Student: The target is a transcriptional regulator from the TACK group of archaea, and the sequence shown may be only one domain of it.
Target sequence: MDKDLTFFDSKGKFKILRILLKENEINISALLKRTKISYKFVERYLTELEKEGLIRQKRFGKIRIISLEDNKVTRILRDFFTELEDVEEENYIKGYA
Starting nanobody, the first reference: QVQLQESGGGLVQAGGSLRLSCAASGNISNIIAMGWYRQAPGKEREFVASILGGDLTNYADSVKGRFTISRDNAKNTVYLQMNSLKPEDTAVYYCAVVSLGTNSPRPLYLYWGQGTQVTVSS

Co-folded model of the target and the binder:
């Protein structure tokens, strides 16, 4: 009910961030396939994450690579999320709902 | 504009226990994660434990089974129960908080406490 819900109510945005925290980078085609989020929503979430300083994008024509930024916030987030594979996504998302 | 007040540090004999607290106050819009780091003299600051959202906890291997993190969301306070303390746990313990900002779109911010000394004697 409190502060966690505004960021993480965007399940898609959190899903994208988790992938990058674990794998550091991903191309746009793989991201769409793994998240099963529409291109329209992925584009919005990537724009928001970029404005928040969490990711960067490189474009080479139709090829886009999405990477986790390297800053103090992302290093802390990586530490905080290092064992998320041992916890169901639904349990974490439930704290949002 | 966010203030973190750590407390509960001190001197304790090996095998003993301490409970650290970190209360967040000020212009916090949303706290999404809280955690603890520690830094011994001459060493890099290292991750100890974190708690996210509901009750997702994470621990460094060196403290698993001995330390327990918990959170009081209503008070924006995180606790670290440290049991079976060893001399190797001697360090300054720092609270870390990740929150969302108030501007649109809401950015993520990182805040640090001033630290509290934990000393474990043999």
């Amino acid at each position: 009910m409190d502060k966690d819900l505004t960021f993480f109510d965007s399940k898609g945005k959190f899903k994208i961030l988790r992938i990058l925290l674990k794998e550091n980078e991903i191309n746009i085609s793989a991201l769409l396939k793994r998240t099963k989020i529409s291109y329209k929503f992925v584009e919005r979430y990537l724009t928001e994450l970029e404005k928040e300083g969490l990711i960067r994008q490189k474009r080479f024509g139709k090829i886009r690579i999405i990477s986790l930024e390297d800053n103090k916030v992302t290093r802390i987030l990586r530490d905080f999320f290092t064992e998320l594979e041992d916890v169901e996504e639904e349990n974490y998302i439930k704290g949002y709902a | 504009q966010v203030q973190l007040q750590e407390s509960g540090g001190g001197l304790v004999q090996a095998g003993g226990s301490l409970r650290l607290s970190c209360a967040a106050s000020g212009n916090i819009s949303n706290i999404i994660a809280m955690g603890w780091y520690r830094q011994a003299p001459g060493k890099e600051r290292e991750f100890v434990a974190s708690i996210l959202g509901g009750d997702l906890t994470n621990y460094a291997d060196s403290v698993k089974g001995r330390f327990t993190i918990s959170r009081d969301n209503a008070k924006n306070t995180v606790y670290l129960q440290m049991n079976s303390l060893k001399p190797e746990d001697t360090a300054v313990y720092y609270c870390a908080v990740v929150s969302l900002g108030t501007n649109s779109p809401r950015p993520l911010y990182l805040y640090w406490g001033q630290g509290t000394q934990v000393t474990v004697s043999s």
Every structure and every effect on binding discussed here is a structure prediction model's presumably reasonable guess, not a measurement. Residues are numbered sequentially along each chain. Take Leu110→Trp, in CDR3 of the binder. Is that mutant predicted to bind the target more strongly?

Tutor: No, it is predicted to bind more weakly, so Leu110 stays. The model can't place this residue reliably against the target either before or after the replacement. Trp is larger than Leu and still mostly nonpolar, but with no dependable contacts to compare, the structures don't explain the loss.

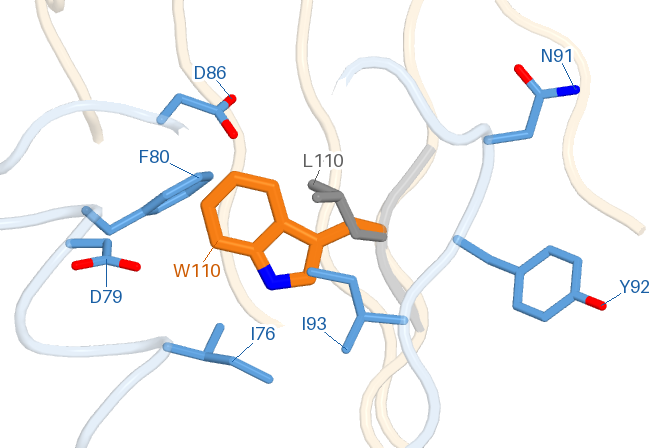
Close-up of Leu110→Trp, with the old side chain gray, the new one orange and target residues, among them Ile76, Phe80 and Tyr92, blue. Dashes in these pictures mark polar contacts in a single prediction; the text follows the consensus of the predictions, so the two can differ.

Student: Next is Leu108→Trp, also in CDR3. Would ordering it give me a better binder than I have now?

Tutor: Yes, a better binder, as far as the model can tell, and Trp108 is carried into the reference. Leu108 has no trustworthy placement. Trp108 does: it lies against the target's Glu52, Leu54, Val73 and Leu77, and hydrogen-bonds to Glu52. A likely reason is that Trp pairs a broad nonpolar surface with a polar NH group, which suits a greasy patch with an acid at its edge.

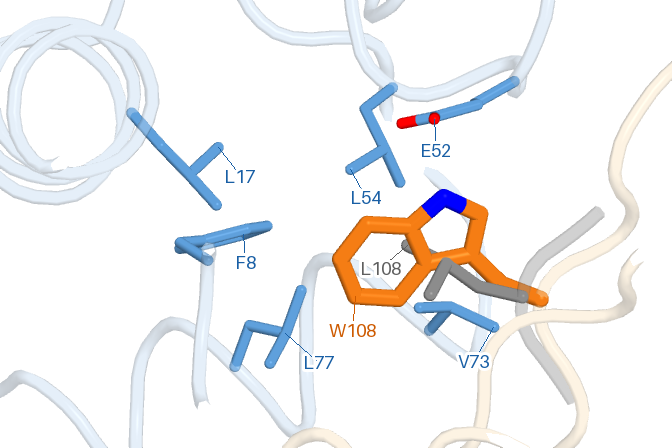
Close-up of Leu108→Trp with the target's Phe8, Leu17, Glu52, Leu54, Val73 and Leu77.

Student: Now four replacements together: Leu52→Ala/Gly53→Arg/Leu56→Gly in CDR2, and Arg106→Leu in CDR3. Is this mutant an upgrade?

Tutor: No, a downgrade by prediction, and the reference is unchanged. In the reference, Leu52 rests on the target's Phe80 and Phe81, Leu56 covers Phe14, and Arg106 forms a salt bridge with Glu52. In the mutant the binder shifts, and all four new residues make only slight contact. Losing nonpolar bulk and a positive charge probably hurts, though the four can't be separated. New packing by Ala33, Val98 and Pro107 doesn't appear to compensate.

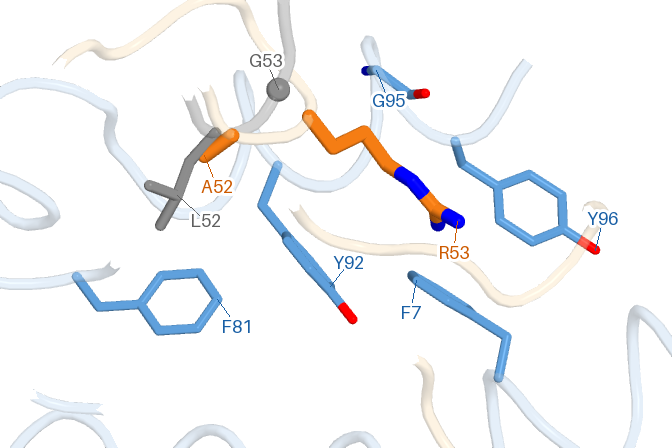
Close-up of Leu52→Ala and Gly53→Arg with the target's Phe7, Phe81, Tyr92, Gly95 and Tyr96.

Student: Consider Ser50→Tyr/Leu56→Tyr in CDR2 with Leu100→Met/Arg106→Tyr in CDR3. Might this mutant be expected to bind the target more poorly?

Tutor: Yes, much poorer binding is expected, so none of the four is kept. In the reference, Ser50 sits against the target's Phe80 and its side chain hydrogen-bonds to that residue's backbone. Leu100 lies on Glu52, which Arg106 also engages through its charge. With the replacements, the model finds no reliable pose. Tyr is far bulkier than Ser and lacks Arg's charge, so either change could contribute, but the mutant doesn't say which matters.

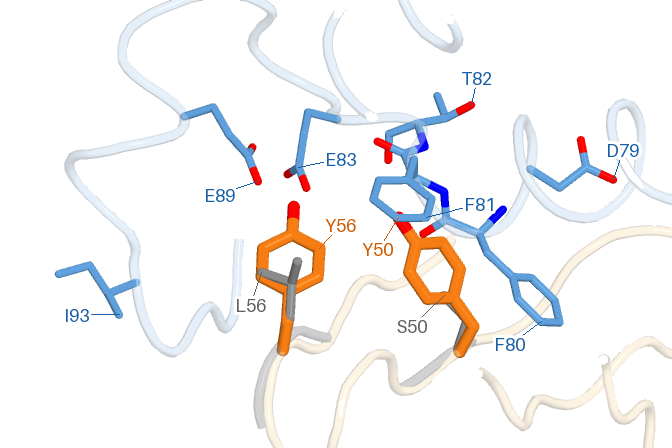
Close-up of Leu56→Tyr and Ser50→Tyr with target residues including Asp79, Phe80, Phe81 and Glu83.

Student: What about Gly35→Arg in CDR1 with Ser50→Arg/Gly53→His/Gly54→Ser in CDR2? In what direction, if any, would they move binding to the target?

Tutor: Sharply downward, according to the prediction, and the reference stands. Gly35 only grazes the target's Phe80, while Ser50 packs on it and hydrogen-bonds to its backbone. Gly53 and Gly54 have no lasting contact with the target. The mutant has no dependable pose. My inference is that two long, charged Arg side chains fit poorly where small residues meet a Phe, but all four replacements arrived together.

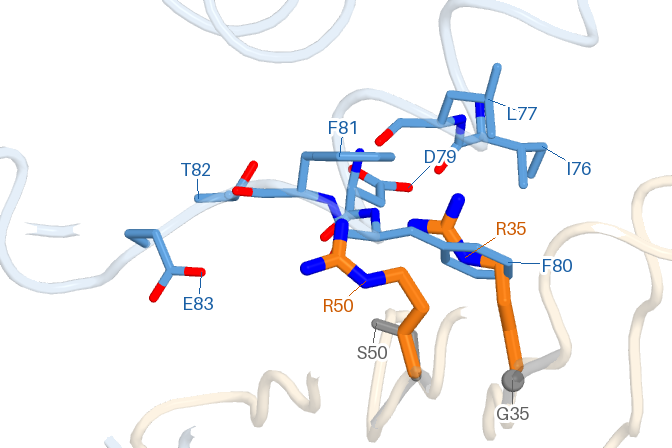
Close-up of Ser50→Arg and Gly35→Arg with target residues including Ile76, Asp79, Phe80 and Phe81.

Student: Here is a single replacement, Pro105→Leu in CDR3. Is the mutant predicted to bind more strongly?

Tutor: No, it is predicted to bind far more weakly, and Pro105 remains. That is a large drop for a residue that merely brushes the target's Lys51, so the contact alone doesn't account for it. Pro is more rigid than Leu, and the loop may depend on that stiffness. The mutant's pose is too uncertain to check.

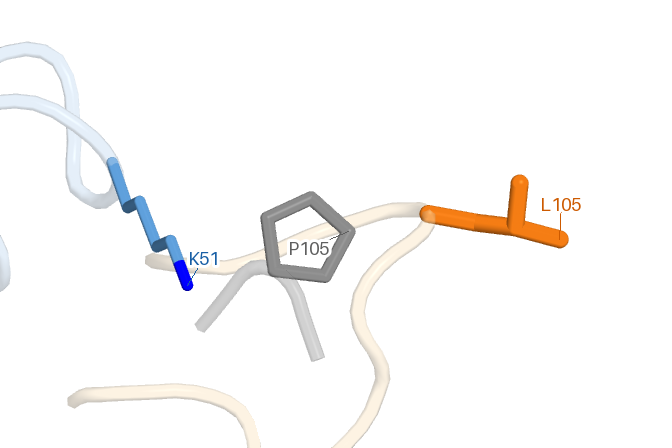
Close-up of Pro105→Leu with the target's Lys51.

Student: Suppose I combine Gly35→Pro in CDR1 with Arg106→His in CDR3. Would ordering that mutant give me a better binder?

Tutor: No, a much worse binder is predicted, and the reference keeps both original residues. Arg106 bridges to the target's Glu52, although it also sits near the like-charged Lys13. His is shorter than Arg and often uncharged, so a weaker hold on Glu52 is a plausible reason. Gly35→Pro may matter as well, and the mutant has no trustworthy pose to divide the blame.

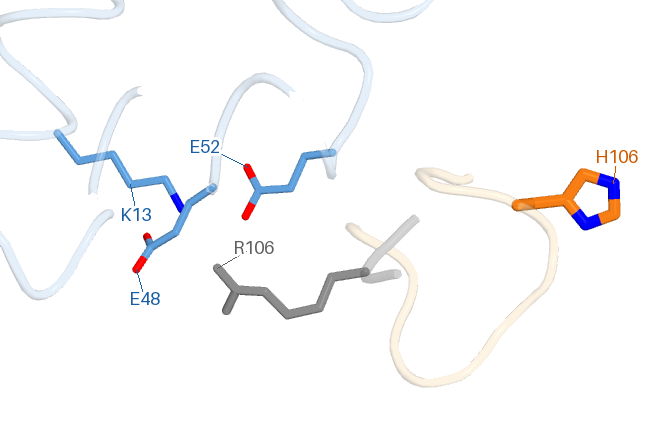
Close-up of Arg106→His with the target's Lys13, Glu48 and Glu52.

Student: Then Ile32→Ala in CDR1. Is this one an upgrade?

Tutor: No, more of a sidegrade: predicted binding is about the same, and the reference keeps Ile32. Ile32 packs on the target's Phe7 and Phe8, whereas the smaller Ala32 only skims Phe8. Since trimming that contact costs little in the prediction, Ile32 probably contributes little where it sits.

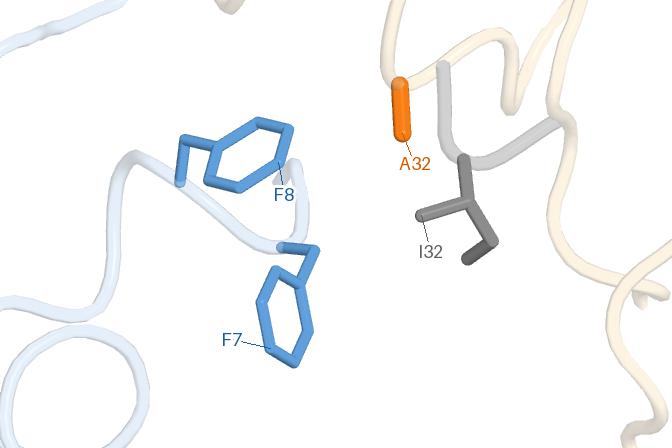
Close-up of Ile32→Ala with the target's Phe7 and Phe8.

Student: Moving to CDR2, I have Gly54→Asp/Asn58→Phe. Might this mutant be expected to bind more poorly?

Tutor: Yes, far poorer binding is expected, and neither replacement is kept. Asn58 uses its side chain to hydrogen-bond to the backbone of the target's Asp79, Phe80 and Thr82; Gly54 has no steady contact. The mutant's pose can't be trusted. Phe is much bulkier than Asn, so it may not fit at position 58, but Gly54→Asp could share the blame.

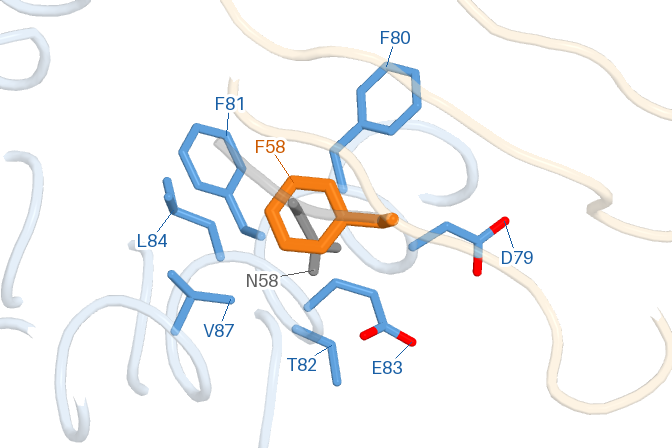
Close-up of Asn58→Phe with target residues including Asp79, Phe80, Thr82 and Leu84.

Student: This mutant has Ser29→Arg in CDR1, Leu52→Ile in CDR2, and Thr102→Ser/Trp108→Thr in CDR3. In what direction, if any, would it move binding?

Tutor: Downward, by the model's estimate, so Trp108 and the rest of the reference stay. Trp108 covers the target's Leu54, Val73 and Leu77 and hydrogen-bonds to Glu52. Thr is too small to cover that nonpolar surface, which probably contributes to the loss. Ser29 and Thr102 have no steady contact with the target, and Leu52→Ile is a mild change, but the prediction doesn't test them separately.

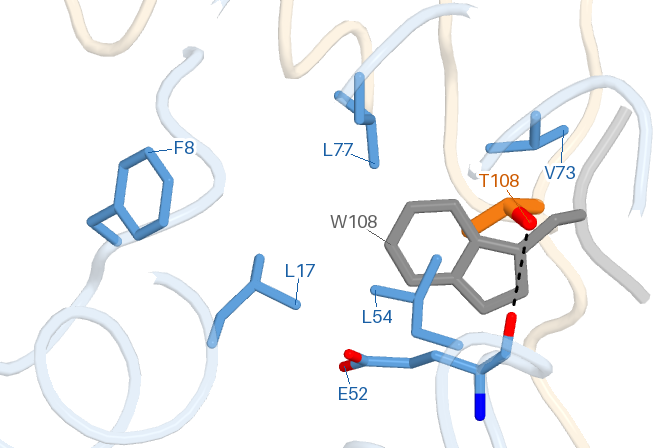
Close-up of Trp108→Thr with the target's Phe8, Leu17, Glu52, Leu54, Val73 and Leu77.

Student: Now Ile32→Phe in CDR1 with Leu52→Ile in CDR2. Is this mutant predicted to bind more strongly?

Tutor: Yes, it is predicted to bind more strongly, and Phe32 and Ile52 both join Trp108 in the reference. The binder shifts a little. Phe32 now packs on the target's Phe14 and Leu77, while Ile52 still covers Phe80 and Phe81. Leu56 trades Phe14 for Tyr92, Asn58 gains Leu84, and Val98 gains Leu77, though Leu100 leaves Glu52. A larger aromatic side chain at 32 plausibly suits this nonpolar surface, but the pair is untested as singles.

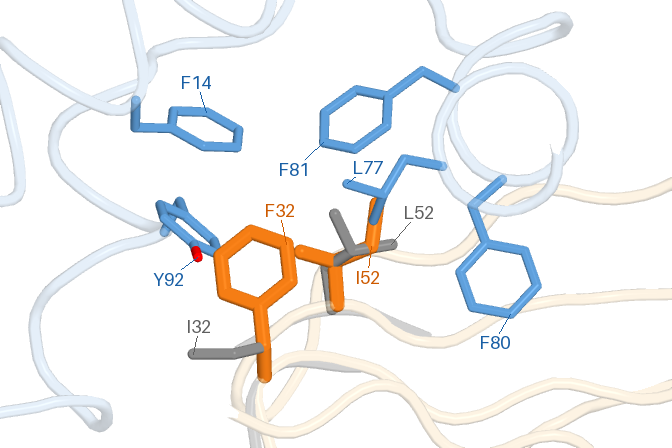
Close-up of Ile32→Phe and Leu52→Ile with the target's Phe14, Leu77, Phe80, Phe81 and Tyr92.

Student: Try Ile31→Thr in CDR1, Ser50→Leu/Gly53→Thr in CDR2 and Pro105→Gly in CDR3. Would ordering this mutant give me a better binder?

Tutor: No, a far worse binder is predicted, and the reference is unchanged. Ser50 still hydrogen-bonds to the backbone of the target's Phe80, which Leu's side chain can't do. Pro105 packs on Lys51, and Gly would remove both that side chain and its rigidity. Either loss may matter. Ile31 has no steady contact and Gly53 only a faint one with Tyr92, and the mutant's pose is unreliable.

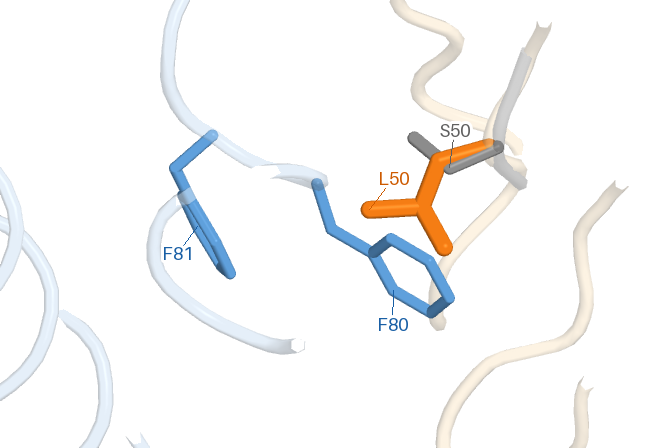
Close-up of Ser50→Leu with the target's Phe80 and Phe81.

Student: Arg106→Asp in CDR3 comes alone. Is it an upgrade?

Tutor: No, a downgrade, the model suggests, and Arg106 stays. Arg106 packs on the target's Glu52 and forms a salt bridge with it. Asp106 reverses the charge and leaves only a faint contact there, so repulsion between two acids is a reasonable explanation. Val98 also loses its packing on Leu77. The nearby Lys13 might have favored an acid, but evidently not enough to rescue this mutant.

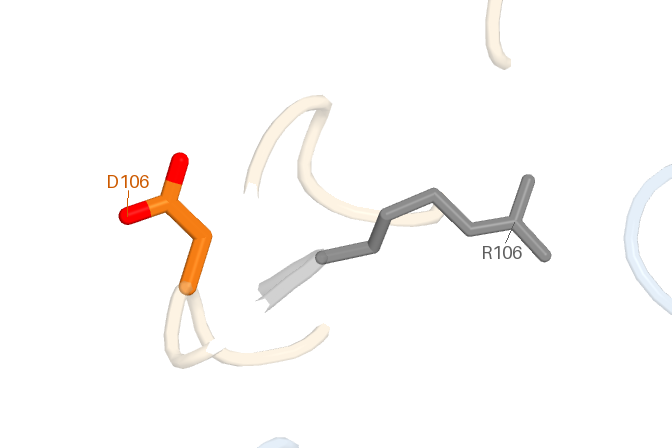
Close-up of Arg106→Asp, with no target residue near enough to be drawn.

Student: In and beside CDR2, take Asn58→His/Tyr59→Arg. Might the mutant be expected to bind more poorly?

Tutor: Yes, much poorer binding is expected, so Asn58 and Tyr59 remain. His58 keeps a hydrogen bond to the backbone of the target's Phe80 and still touches Leu84, but loses Asn58's other hydrogen bonds and its packing on Phe80 and Glu83. Position 59 just grazes Glu83 either way. Elsewhere, Lys64 loses a salt bridge with Glu83 and Arg106 no longer packs on Glu52. The bulkier His may fit less well, though Arg59 could also be responsible.

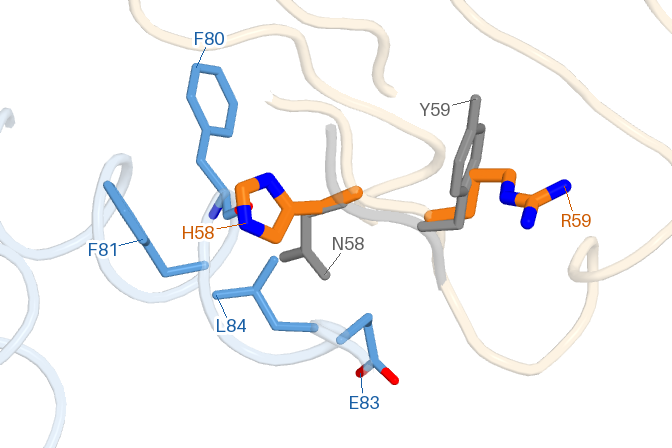
Close-up of Asn58→His and Tyr59→Arg with the target's Phe80, Phe81, Glu83 and Leu84.

Student: What about Leu56→Tyr/Asn58→Phe in CDR2 with Ala96→Trp/Arg106→Asn in CDR3? In what direction, if any, would binding move?

Tutor: Steeply downward in the prediction, and all four originals stay. Leu56 packs on the target's Leu84 and Tyr92, Ala96 lightly touches Phe80, and Arg106 bridges to Glu52. Asn is uncharged, so it can't replace that salt bridge, and three larger aromatic side chains may crowd the interface. No reliable pose emerges to show which replacement does the damage.

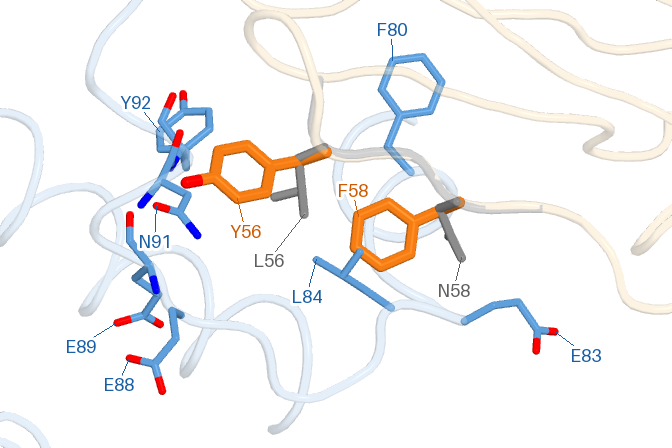
Close-up of Asn58→Phe and Leu56→Tyr with target residues including Phe80, Glu83, Leu84 and Tyr92.

Student: Next, Ser29→Pro in CDR1, Gly54→Tyr/Asn58→Val in CDR2, and Leu100→Met in CDR3. Is this mutant predicted to bind more strongly?

Tutor: Yes, stronger binding is predicted, and all four replacements enter the reference. Val58 gives up Asn58's hydrogen bonds but still packs on the target's Glu83 and Leu84. Met100 now covers Phe8, Tyr54 lightly touches Asp4, Phe7 and Tyr92, and Arg106 adds a salt bridge with Asp9. Ile52 loses Phe80, and Pro29 makes no steady contact. The added nonpolar and charged contacts plausibly outweigh the losses, but no single replacement can claim the gain.

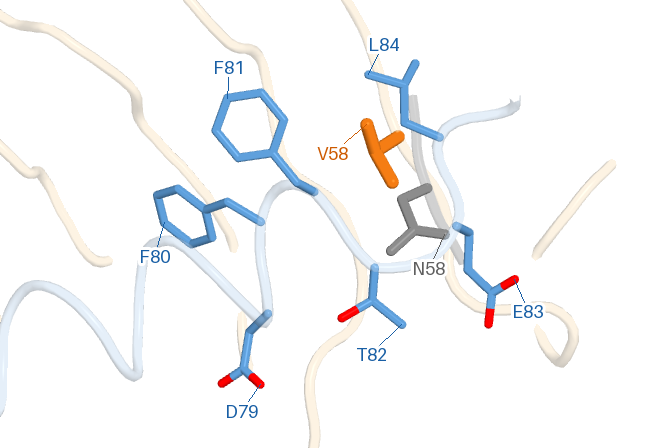
Close-up of Asn58→Val with target residues including Asp79, Phe80, Glu83 and Leu84.

Student: Consider Phe32→Ser in CDR1, Ile52→Met/Gly53→Leu in CDR2, and Leu110→Met in CDR3. Would ordering this mutant give me a better binder?

Tutor: No, a far worse binder is predicted, and the reference holds. Phe32 packs on the target's Phe7, Phe8, Phe14, Leu77 and Phe81, so swapping it for small, polar Ser probably costs a good deal. Ile52 covers Phe81, and Leu110 lies on Lys72 and Ile76; Gly53 only grazes Phe7. The mutant has no dependable pose, so the other three replacements can't be cleared.

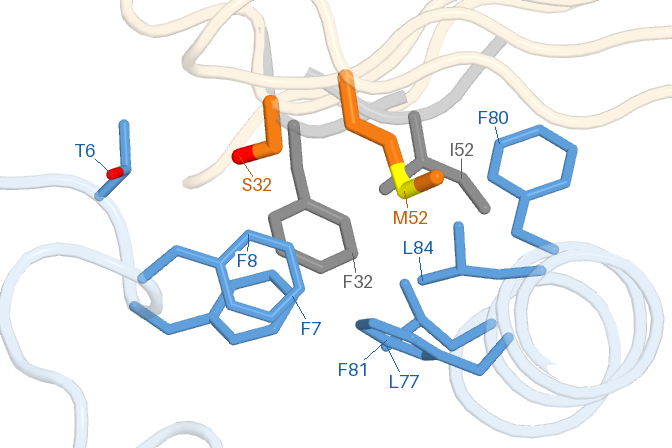
Close-up of Phe32→Ser and Ile52→Met with target residues including Phe7, Phe8, Leu77 and Phe81.

Student: And Val58→Leu in CDR2 with Ala96→Ile in CDR3: is that an upgrade?

Tutor: No, a steep downgrade by prediction, so Val58 and Ala96 stay. The new residues do find nonpolar contacts: Leu58 on the target's Phe81 and Leu84, Ile96 on Ile76 and Phe80. Yet Phe32 loses Phe14, Val98 loses Leu77 and Met100 loses Phe8. The extra bulk may displace better-placed neighbors, though the model doesn't show which replacement is at fault.

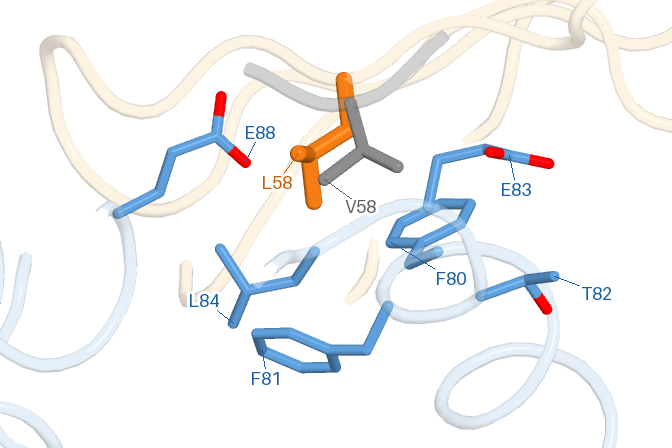
Close-up of Val58→Leu with target residues including Phe80, Phe81, Glu83 and Leu84.

Student: So which design finishes as the overall best, and what does this target want from a binder?

Tutor: The best is the reference carrying Ser29→Pro, Ile32→Phe, Leu52→Ile, Gly54→Tyr, Asn58→Val, Leu100→Met and Leu108→Trp, predicted to bind far better than the starting nanobody.
Final design: QVQLQESGGGLVQAGGSLRLSCAASGNIPNIFAMGWYRQAPGKEREFVASIIGYDLTVYADSVKGRFTISRDNAKNTVYLQMNSLKPEDTAVYYCAVVSMGTNSPRPWYLYWGQGTQVTVSS

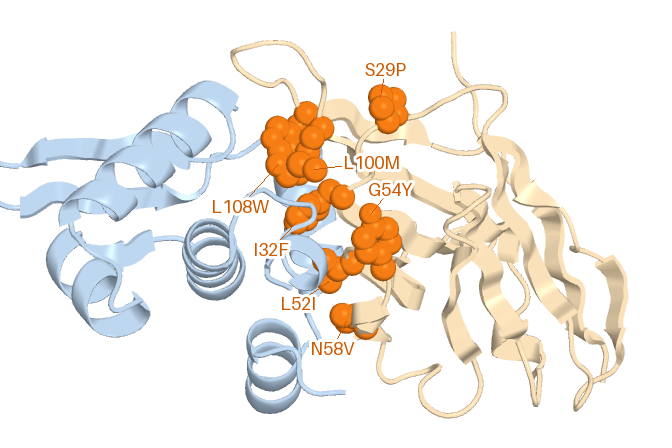
The whole final complex, with the target pale blue, the binder pale orange and the side chains that differ from the start as orange spheres.

Tutor: The predictions favor nonpolar side chains over the target's greasy surface, formed by Phe7, Phe8, Phe14, Leu77, Phe80, Phe81 and Leu84. Trp108 has the clearest support, since its gain comes from a single replacement. Phe32 looks valuable, with the caveat that it arrived alongside Ile52. Leu56 and Leu110 are best left as Leu, as no replacement tried at either helps.

Charge matters at position 106. Arg faces the acids Asp9 and Glu52, and every substitute tried there sits in a losing mutant; Asp, tested alone, is the firmest case.

Small or rigid residues also seem to have their place. Ser50, next to Phe80, appears in no winning mutant once enlarged, and neither does Ala96. At 58, compact Val is favored over Phe, His or Leu, though always in combinations. Pro105 should stay: Leu alone in its place is predicted to be very costly.

What to avoid, then, is bulk at 50, 58 and 96, loss of the positive charge at 106, and small polar residues at 32 or 108. More contact isn't automatically better, either: a new nonpolar touch can come at the expense of packing elsewhere.